Sequential edits to a 68-residue minibinder against a transcriptional regulator

The target was a transcriptional regulator, a protein that helps control gene expression; the chain used may be one domain of it. The binder was a minibinder of 68 residues with four helices. The structures and the effects on binding described here are all computed: sensible estimates from a predicted model, with no measurement behind them.

Target sequence: MEGARRSGCPINLTLEVLGDRWSLIVIRDVMFGNRRHFRELLNQSEEGIASNILAARLKHLLEEGLLSKRDDPTHRQKAIYSLTEPSIQLVPLLAQMGAWGVRHTPVTEELAIRARLLAEGGPPLWEAFMAELRALHLGAPAPSRSVIAELQAAFEKVRSRKTEARPGRSRKPSASHPP

Starting binder sequence: SKERLIRIARRALRRAQRERGLSEGEFEEAFREFLETLALLEAMDDEDAQIGILEQLGVSEAAYYAAK

The predicted pose of the binder on its target:
């Protein structure tokens, strides 16, 4: 069908880029999980993305300019995927998506805490996180603050408190699990 | 090479077919999916990813390089 029939609504145009099941999950895993290689994205997927879907999603995100790709000079033709400025600017969207999930779905406290903190921090925290991402992905100067480290510390604090309250229960939370 | 990757993948899928009792149709669907994924990864010039989808078929990276 022709693209001339699509709605011009900005929400619809955004969904045409990001509205499939996996595009935002892949971006989340690059952004919060620092998964920069195909095999990392595949093997560390918490949702179990299939390899054909991951390959297609990476191609789509490259075409839309939400990821960039370069060769890893230390490996035989190993692609390194990086966020771009447009995908870094998804930080406020992902923060609010996580907050909605915390309020309206049965998320555990362990998985909720980082999403809650990111949303509660608002624009000052989001600007700090975007500055950190620009350093990690775009070569900007590294800021003195690491929002990633702050969120991880909060996650670890909740995890250690839960382990003390329920000794002997087997839980395998990911320390790098994105909010 | 691409032909070598495809040959190794086909053998791994035939082995899985025999071990799990997969139908010929199930084999053909899995092999088609592998080839489509391989074509995408080749177009993205990501050789390491191509080894990764072989690992999904049970062929370790070490086994791939040993197999010639």
């Amino acid at each position: 069908m022709e693209g001339a029939r699509r709605s011009g609504c900005p929400i619809n145009l955004t969904l045409e880029v990001l509205g499939d099941r996996w595009s935002l999950i892949v971006i989340r895993d690059v952004m919060f999980g620092n998964r920069r290689h195909f095999r990392e994205l595949l093997n560390q997927s918490e949702e179990g993305i299939a390899s054909n879907i991951l390959a297609a999603r990476l191609k789509h995100l490259l075409e839309e300019g939400l990821l960039s790709k370069r060769d890893d000079p230390t490996h035989r033709q190993k692609a390194i995927y990086s966020l771009t400025e447009p995908s870094i600017q998804l930080v406020p969207l992902l923060a609010q998506m996580g907050a909605w999930g915390v309020r309206h779905t049965p998320v555990t406290e362990e998985l909720a805490i980082r999403a809650r903190l990111l949303a509660e921090g608002g624009p000052p925290l989001w600007e700090a996180f975007m500055a950190e991402l620009r350093a990690l992905h775009l070569g900007a100067p590294a800021p003195s603050r690491s929002v990633i480290a702050e969120l991880q510390a909060a996650f670890e604090k909740v995890r250690s408190r839960k382990t003390e309250a329920r000794p002997g229960r087997s839980r395998k939370p990911s320390a790098s699990h994105p909010p | 090479s691409k032909e070598r990757l495809i040959r190794i993948a086909r053998r791994a899928l035939r082995r899985a077919q025999r071990e799990r009792g997969l139908s010929e149709g199930e084999f053909e669907e899995a092999f088609r999916e592998f080839l489509e994924t391989l074509a995408l990864l080749e177009a993205m010039d990501d050789e390491d990813a191509q080894i990764g989808i072989l690992e999904q078929l049970g062929v370790s990276e070490a086994a791939y390089y040993a197999a010639k």

In the starting model, binder helix 2, the loop after it and helix 3 covered most of the site. Binder L40, L41 and M44 packed over a largely nonpolar patch built from target F38, A55, A56, L58 and L62, with the aliphatic part of target K59 alongside. Binder A49 and I53 on helix 3 also met target F38. Around this patch the contacts were polar. Binder D48, E55 and E61 formed salt bridges with target R39, E61 also paired with target R76, and Y65 hydrogen-bonded to R76. The side chain of binder D46 hydrogen-bonded to target Y81 and to the backbone of A79, while E47 paired backbone to backbone with target Q77. Each round below edited the incumbent, the best design up to that point.

In round 1, for the binder in complex with the target, the E33->G + L41->A + D46->L variant was predicted to be a strongly affinity-reducing change. Binder L41, in the loop, had packed on target F38 and A55, and D46 had held target A79 and Y81; E33, on helix 2, only grazed N52. The model gave no reliable placement for the variant, so its new contacts are unknown. Alanine's small side chain probably left F38 and A55 less well covered. The incumbent stayed.

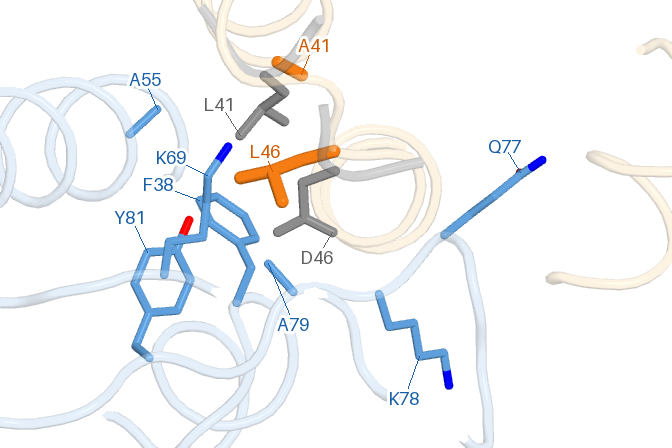
Close-up of D46->L and L41->A, with the old side chains gray, the new ones orange and target residues, including F38, A55, A79 and Y81, blue. In every panel, a dashed line is a polar contact in that particular model; some don't hold up in repeat predictions, and the text doesn't count them.

Round 2, A49->V + I51->M + I53->L on the binder: predicted binding far down vs. the incumbent. All three sites lie on helix 3, where A49 and I53 packed on target F38 and I51 lightly touched R39 and R76. The replacements were all nonpolar, and the variant's pose was too uncertain to read, so the contacts do not explain the size of the drop. The incumbent was kept.

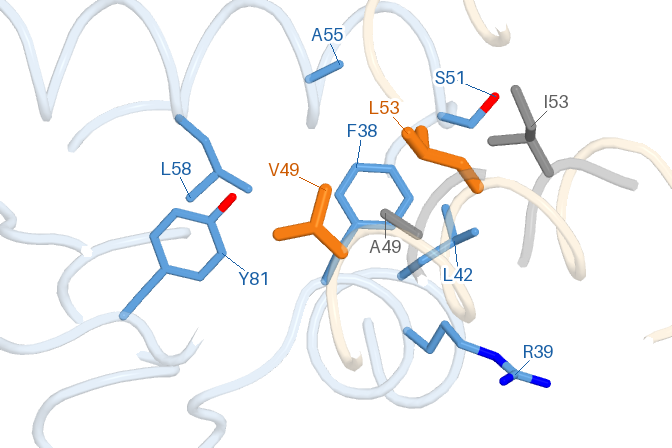
Close-up of I53->L and A49->V, the variant laid onto the earlier design's pose, near target F38, L42, S51 and A55.

In round 3, L40->A + E47->D + E55->D was a large predicted loss for binding. Binder L40, on helix 2, had packed on target A55, A56 and K59; E47 had paired with Q77 and E55 with R39, both from helix 3. No trustworthy pose emerged. A likely contributor is the loss of nonpolar bulk at position 40, though the three edits were not separated. The incumbent was unchanged.

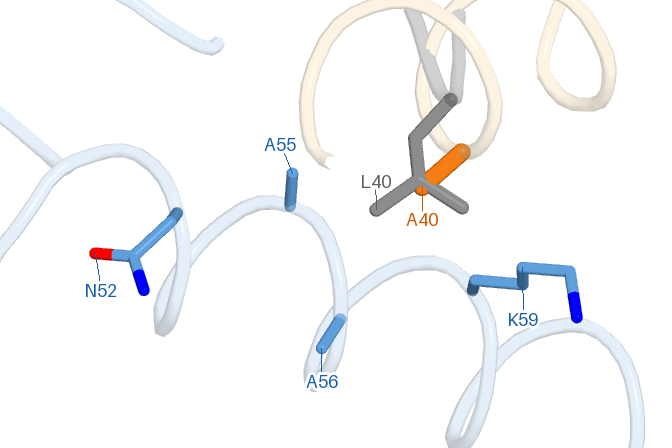
Close-up of L40->A near target N52, A55, A56 and K59.

In round 4, the effect of L40->K + E61->N + Y65->R on binding, judged against the incumbent, was predicted to be a large reduction. Binder K40 still packed on target A55, A56 and K59, but N61 lost the salt bridges to R39 and R76, and R65 lost Y65's contacts with R76. Binder Q56 also left target L42, while D48 gained a hydrogen bond from its backbone to R39. Adding positive charge near the basic K59 and R76 probably hurt. The incumbent stayed in place.

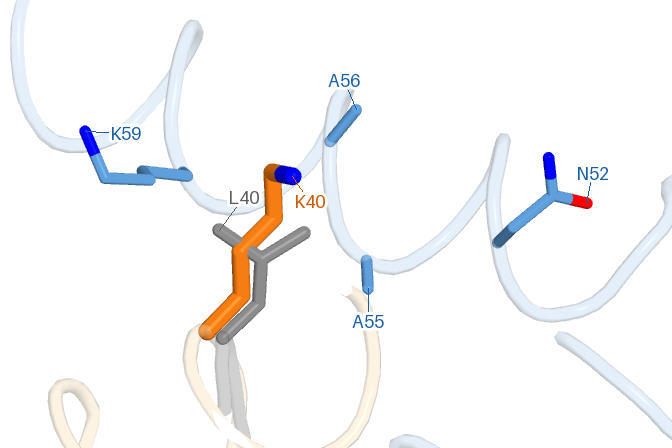
Close-up of L40->K near target N52, A55, A56 and K59.

In round 5, the affinity of the F34->A + L41->F + M44->D variant, set against the incumbent, was predicted to come out behind. Binder F41 kept target F38 and A55 and added L58, whereas D44 lost everything M44 had held: A55, L58, K59, L62 and a backbone hydrogen bond to K69. F34 had touched nothing on the target. Elsewhere, D48 exchanged its R39 salt bridge for side-chain hydrogen bonds to the backbone of F38 and R39, Q56 reached A50, and D46 let go of Y81. A charged aspartate was probably a poor substitute for methionine on this nonpolar surface. The incumbent was retained.

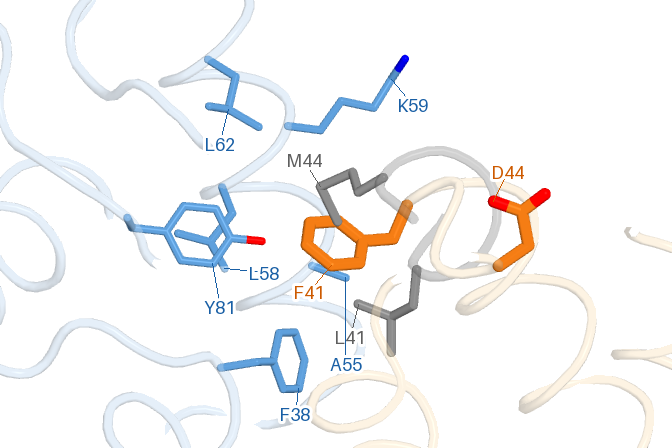
Close-up of L41->F and M44->D near target F38, A55, L58, K59 and L62.

In round 6, if L41->A + D48->F were engineered into this binder, the target was predicted to find it a much looser partner. Binder L41 had covered target F38 and A55, and D48, on helix 3, had packed on R39 and K78 with a salt bridge to R39. The variant could not be placed with confidence. Phenylalanine carries no charge to pair with R39, which may account for part of the fall. The incumbent did not change.

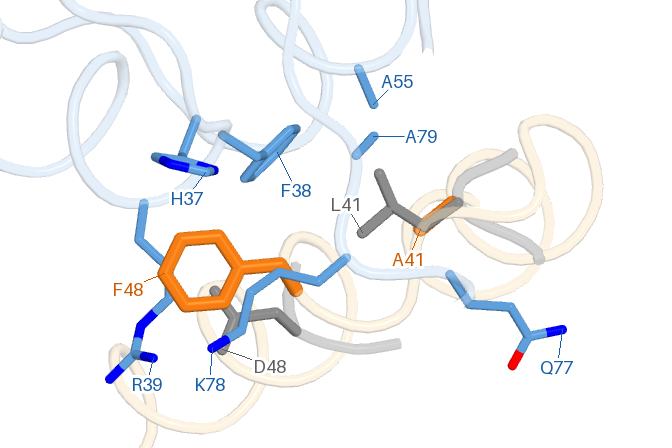
Close-up of D48->F and L41->A near target F38, R39, A55 and K78.

In round 7, for the binder in complex with the target, the D46->Q + E61->Y + Y65->R variant was predicted to be a strongly affinity-reducing change. Binder D46 had bonded to target A79 and Y81, E61 to R39 and R76, and Y65 to R76. The new pose was unreliable. Together the edits removed two negative charges and added a positive one beside a basic stretch of the target, a plausible cause. The incumbent stood.

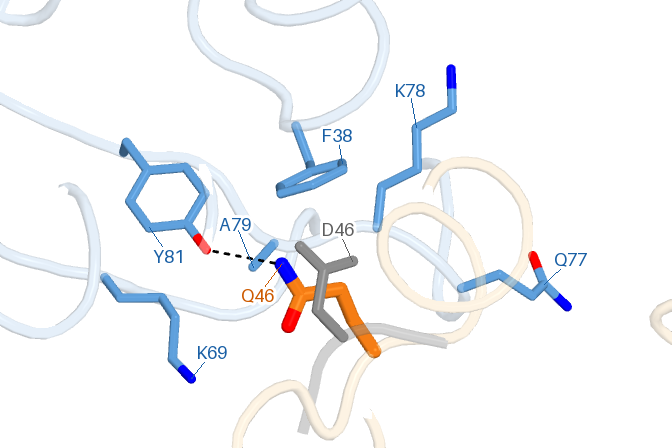
Close-up of D46->Q near target K78, A79 and Y81.

Round 8, T37->V + E47->D + D48->L on the binder: predicted binding far down vs. the incumbent. Binder T37, on helix 2, had packed on target S51 and N52, E47 had paired with Q77, and D48 had bridged to R39. Again the model offered no dependable pose. Leucine, like phenylalanine in round 6, cannot form the salt bridge to R39, which probably mattered. The incumbent remained.

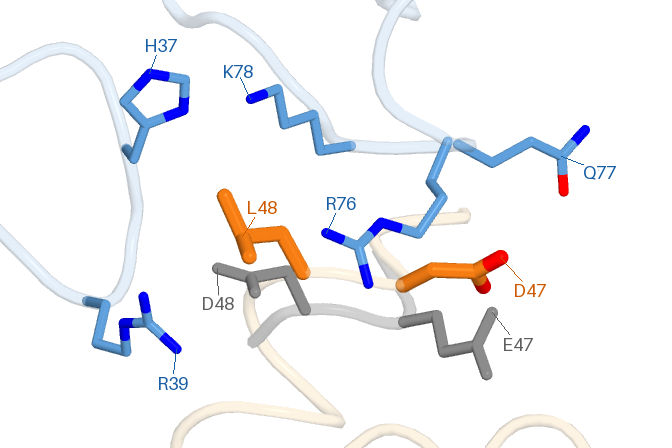
Close-up of D48->L and E47->D near target R39, R76, Q77 and K78.

In round 9, A39->W + E42->P + A43->S was a predicted gain for binding. None of the original three residues, at the end of helix 2 and in the loop, had held the target. Binder P42 now packed on target L58, K59, L62, K69 and Y81, S43 packed on K69, and W39 only brushed K59. L5 also reached Q77, L40 reached N52, and D48 hydrogen-bonded to the backbone of F38; L40 gave up A56 and K59, and M44 gave up K59. Nonpolar proline probably suits this patch better than charged glutamate, although the edits came as a set. All three were carried forward in the new incumbent.

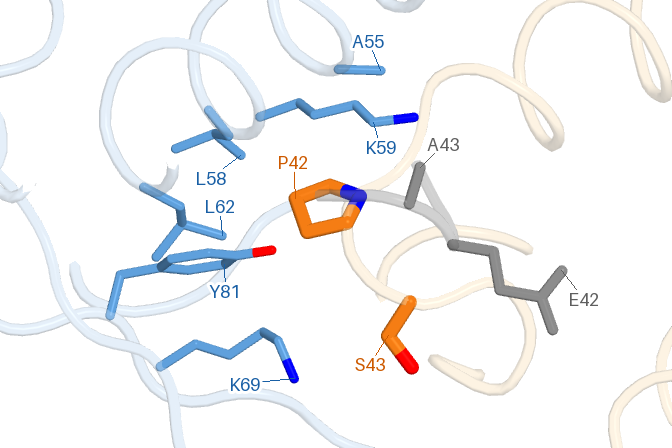
Close-up of E42->P and A43->S, the old binder laid onto the new pose, near target L58, K59, L62, K69 and Y81.

In round 10, the effect of L5->N + P42->W + D45->I on binding, judged against the incumbent, was predicted to be a large reduction. Binder P42 had its five-residue contact, L5 on helix 1 packed on target Q77, and D45 in the loop scarcely met Q77. The variant had no credible pose. Tryptophan is much bulkier than proline and may have been too large for the space. The incumbent held.

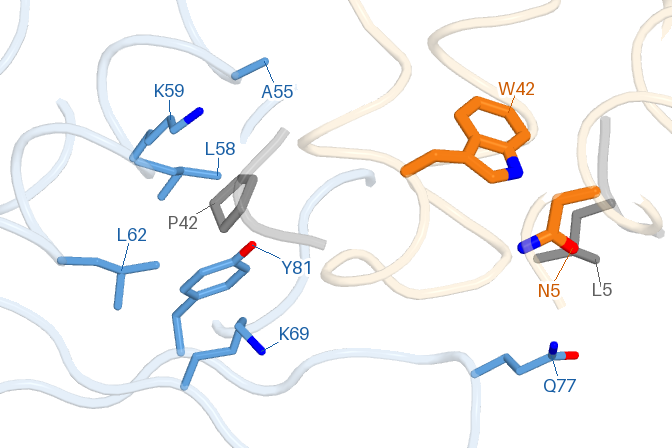
Close-up of P42->W and L5->N, the variant laid onto the earlier design's pose, near target L58, L62, K69, Q77 and Y81.

In round 11, the affinity of the L40->F + A49->Y + E55->D variant, set against the incumbent, was predicted to come out far behind. Binder L40 had packed on target N52 and A55, A49 on F38, and E55 had bridged to R39 and hydrogen-bonded to N43. No clear pose was obtained. Tyrosine in place of small alanine probably crowded F38, but the other two edits may share the blame. The incumbent was kept.

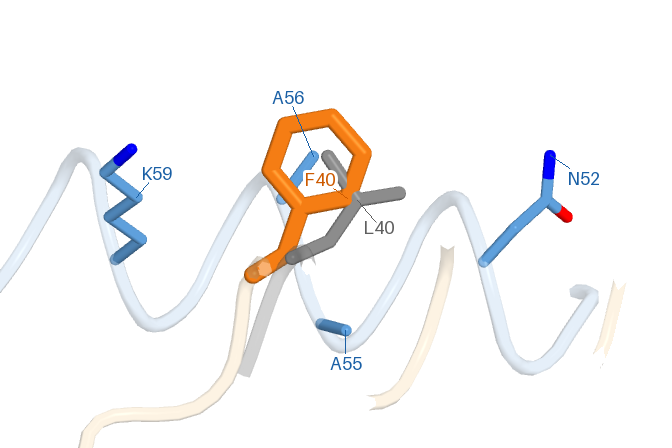
Close-up of L40->F near target N52, A55, A56 and K59.

In round 12, if D45->E + I51->V + G52->R were engineered into this binder, the target was predicted to find it a much looser partner. On helix 3, binder I51 had packed on target R39, and G52 sat just within reach of R39 and L42; D45 had only a faint contact with Q77. The resulting pose was not reliable. An arginine at 52 would bring like charge towards R39, a probable drawback. The incumbent stayed.

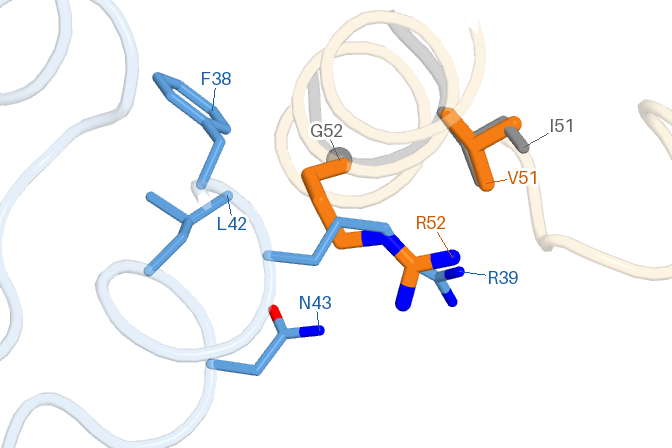
Close-up of G52->R and I51->V, the variant laid onto the earlier design's pose, near target F38, R39, L42 and N43.

In round 13, for the binder in complex with the target, the L35->A + G52->A + Q56->E variant was predicted to be an affinity-reducing change. Binder E56 kept its hydrogen bonds to the side chain and backbone of target S51 but lost L42, while A52 gained packing on F38 and R39. L35 had no target contact before or after. D48 regained its R39 salt bridge but dropped its bonds to the backbone of F38 and R39, and L5 left Q77. With gains and losses this mixed, the contacts do not settle the cause. The incumbent was unchanged.

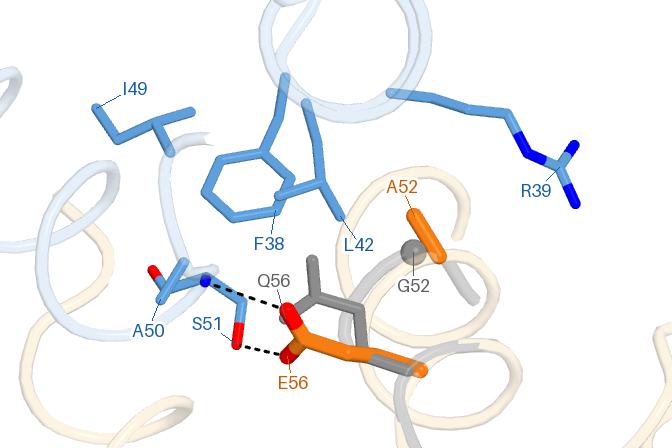
Close-up of Q56->E and G52->A near target F38, R39, L42 and S51.

Round 14, Q17->L + M44->P + Y65->E on the binder: predicted binding up vs. the incumbent. Binder Y65, on helix 4, had lost its early contact with target R76 by this stage; E65 formed a salt bridge there. Neither 17 nor 44 touched the target before or after. S43 gained a hydrogen bond to K69, and D46 packed on K78 and bonded to the backbone of A79, while L5 lost Q77 and D48 lost its bonds to the backbone of F38 and R39. Opposite charges at 65 and R76 offer a likely reason, not an isolated one. The three edits entered the new incumbent.

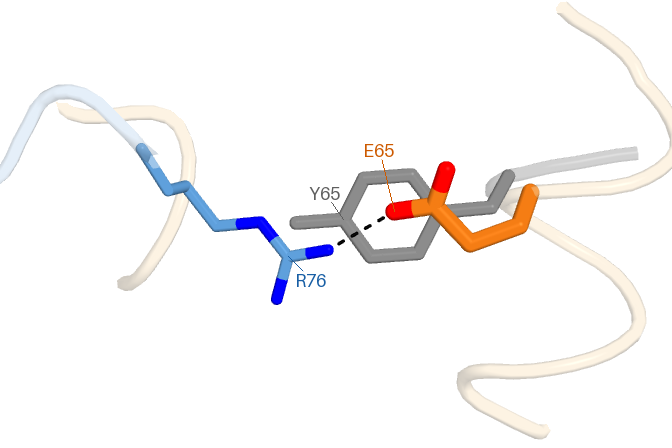
Close-up of Y65->E near target R76.

In round 15, L41->I + D45->N + E47->D was a large predicted loss for binding. Binder I41 lost target F38 and merely grazed A55. D47 kept its backbone pairing with Q77 but no longer packed on R76, N45 behaved like D45, and P42 lost Y81. I51 gained R39, and the side chain of Q56 gained bonds to the backbone of I49 and S51, without rescuing the prediction. Weaker nonpolar cover of F38 is the likeliest factor. The incumbent remained.

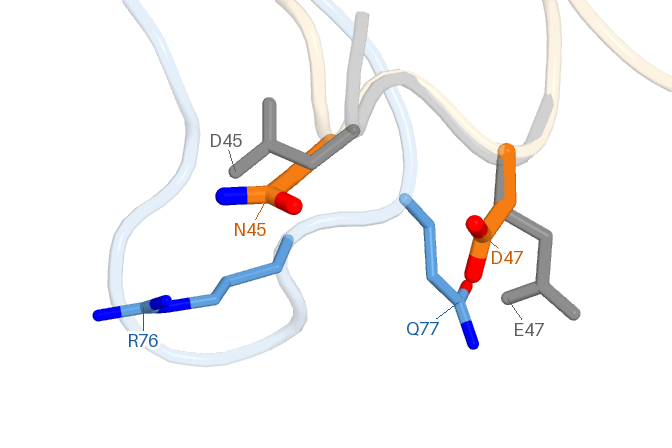
Close-up of E47->D and D45->N near target R76 and Q77.

In round 16, the effect of P42->I + D46->S + I53->R on binding, judged against the incumbent, was predicted to be a large reduction. Binder P42 had packed on target L58, K59, L62, K69 and Y81, D46 had held K78 and A79, and I53 had packed on F38. The variant's position was left unresolved. A charged arginine probably fits poorly against aromatic F38. The incumbent stood.

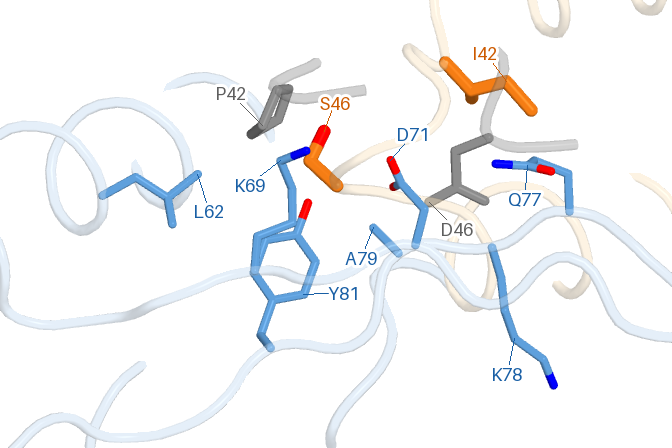
Close-up of P42->I and D46->S, the variant laid onto the earlier design's pose, near target L62, K69, K78, A79 and Y81.

In round 17, the affinity of the L38->I + Q50->Y variant, set against the incumbent, was predicted to come out ahead. Neither position, on binder helices 2 and 3, touched the target before or after, and the only listed change was that L41 lost its packing on target A55. The contacts therefore do not explain the gain. Both edits were carried forward.

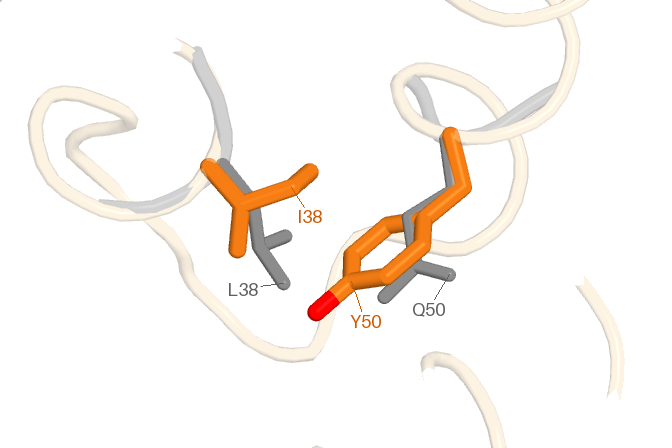
Close-up of L38->I and Q50->Y, with no target residue close enough to be drawn.

The round 17 design was the overall best, with a large predicted improvement over the start. It carried Q17->L + L38->I + A39->W + E42->P + A43->S + M44->P + Q50->Y + Y65->E.

Final binder sequence: SKERLIRIARRALRRALRERGLSEGEFEEAFREFLETIWLLPSPDDEDAYIGILEQLGVSEAAYEAAK

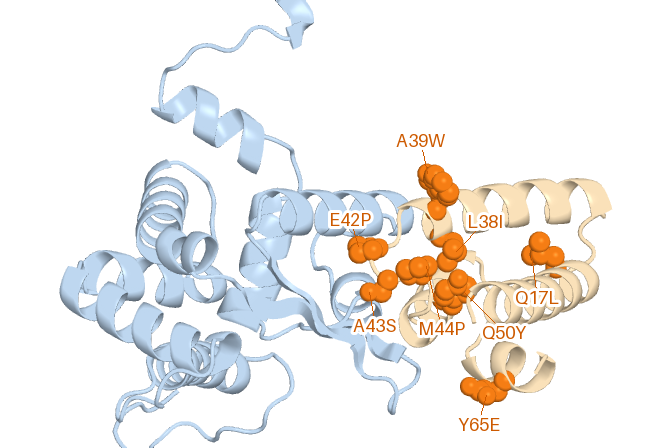
The whole final complex, with the target pale blue, the binder pale orange and the side chains that differ from the start shown as orange spheres.

The predictions favor a binder with a nonpolar center and an acidic rim. At the center, leucine at 40 and 41, proline at 42, alanine at 49 and isoleucine at 53 cover target F38, A55, L58 and L62; every replacement tried at 40, 41, 49 and 53 belonged to a losing set, as did tryptophan and isoleucine at 42. At the rim, acids at 48, 55, 61 and 65 face target R39 and R76, and aspartate at 46 holds the backbone of A79. Shortening E55 to aspartate appeared only in losing sets. Serine at 43 adds hydrogen bonds to target K69 and D71. The predictions advise against positive charge near K59, R39 or R76, charge against F38, and loss of the acids at 48 and 61. Since every round joined several edits, these are patterns rather than proven single effects, and the benefit of the edits at 17, 38, 44 and 50, which touch nothing on the target, remains unexplained.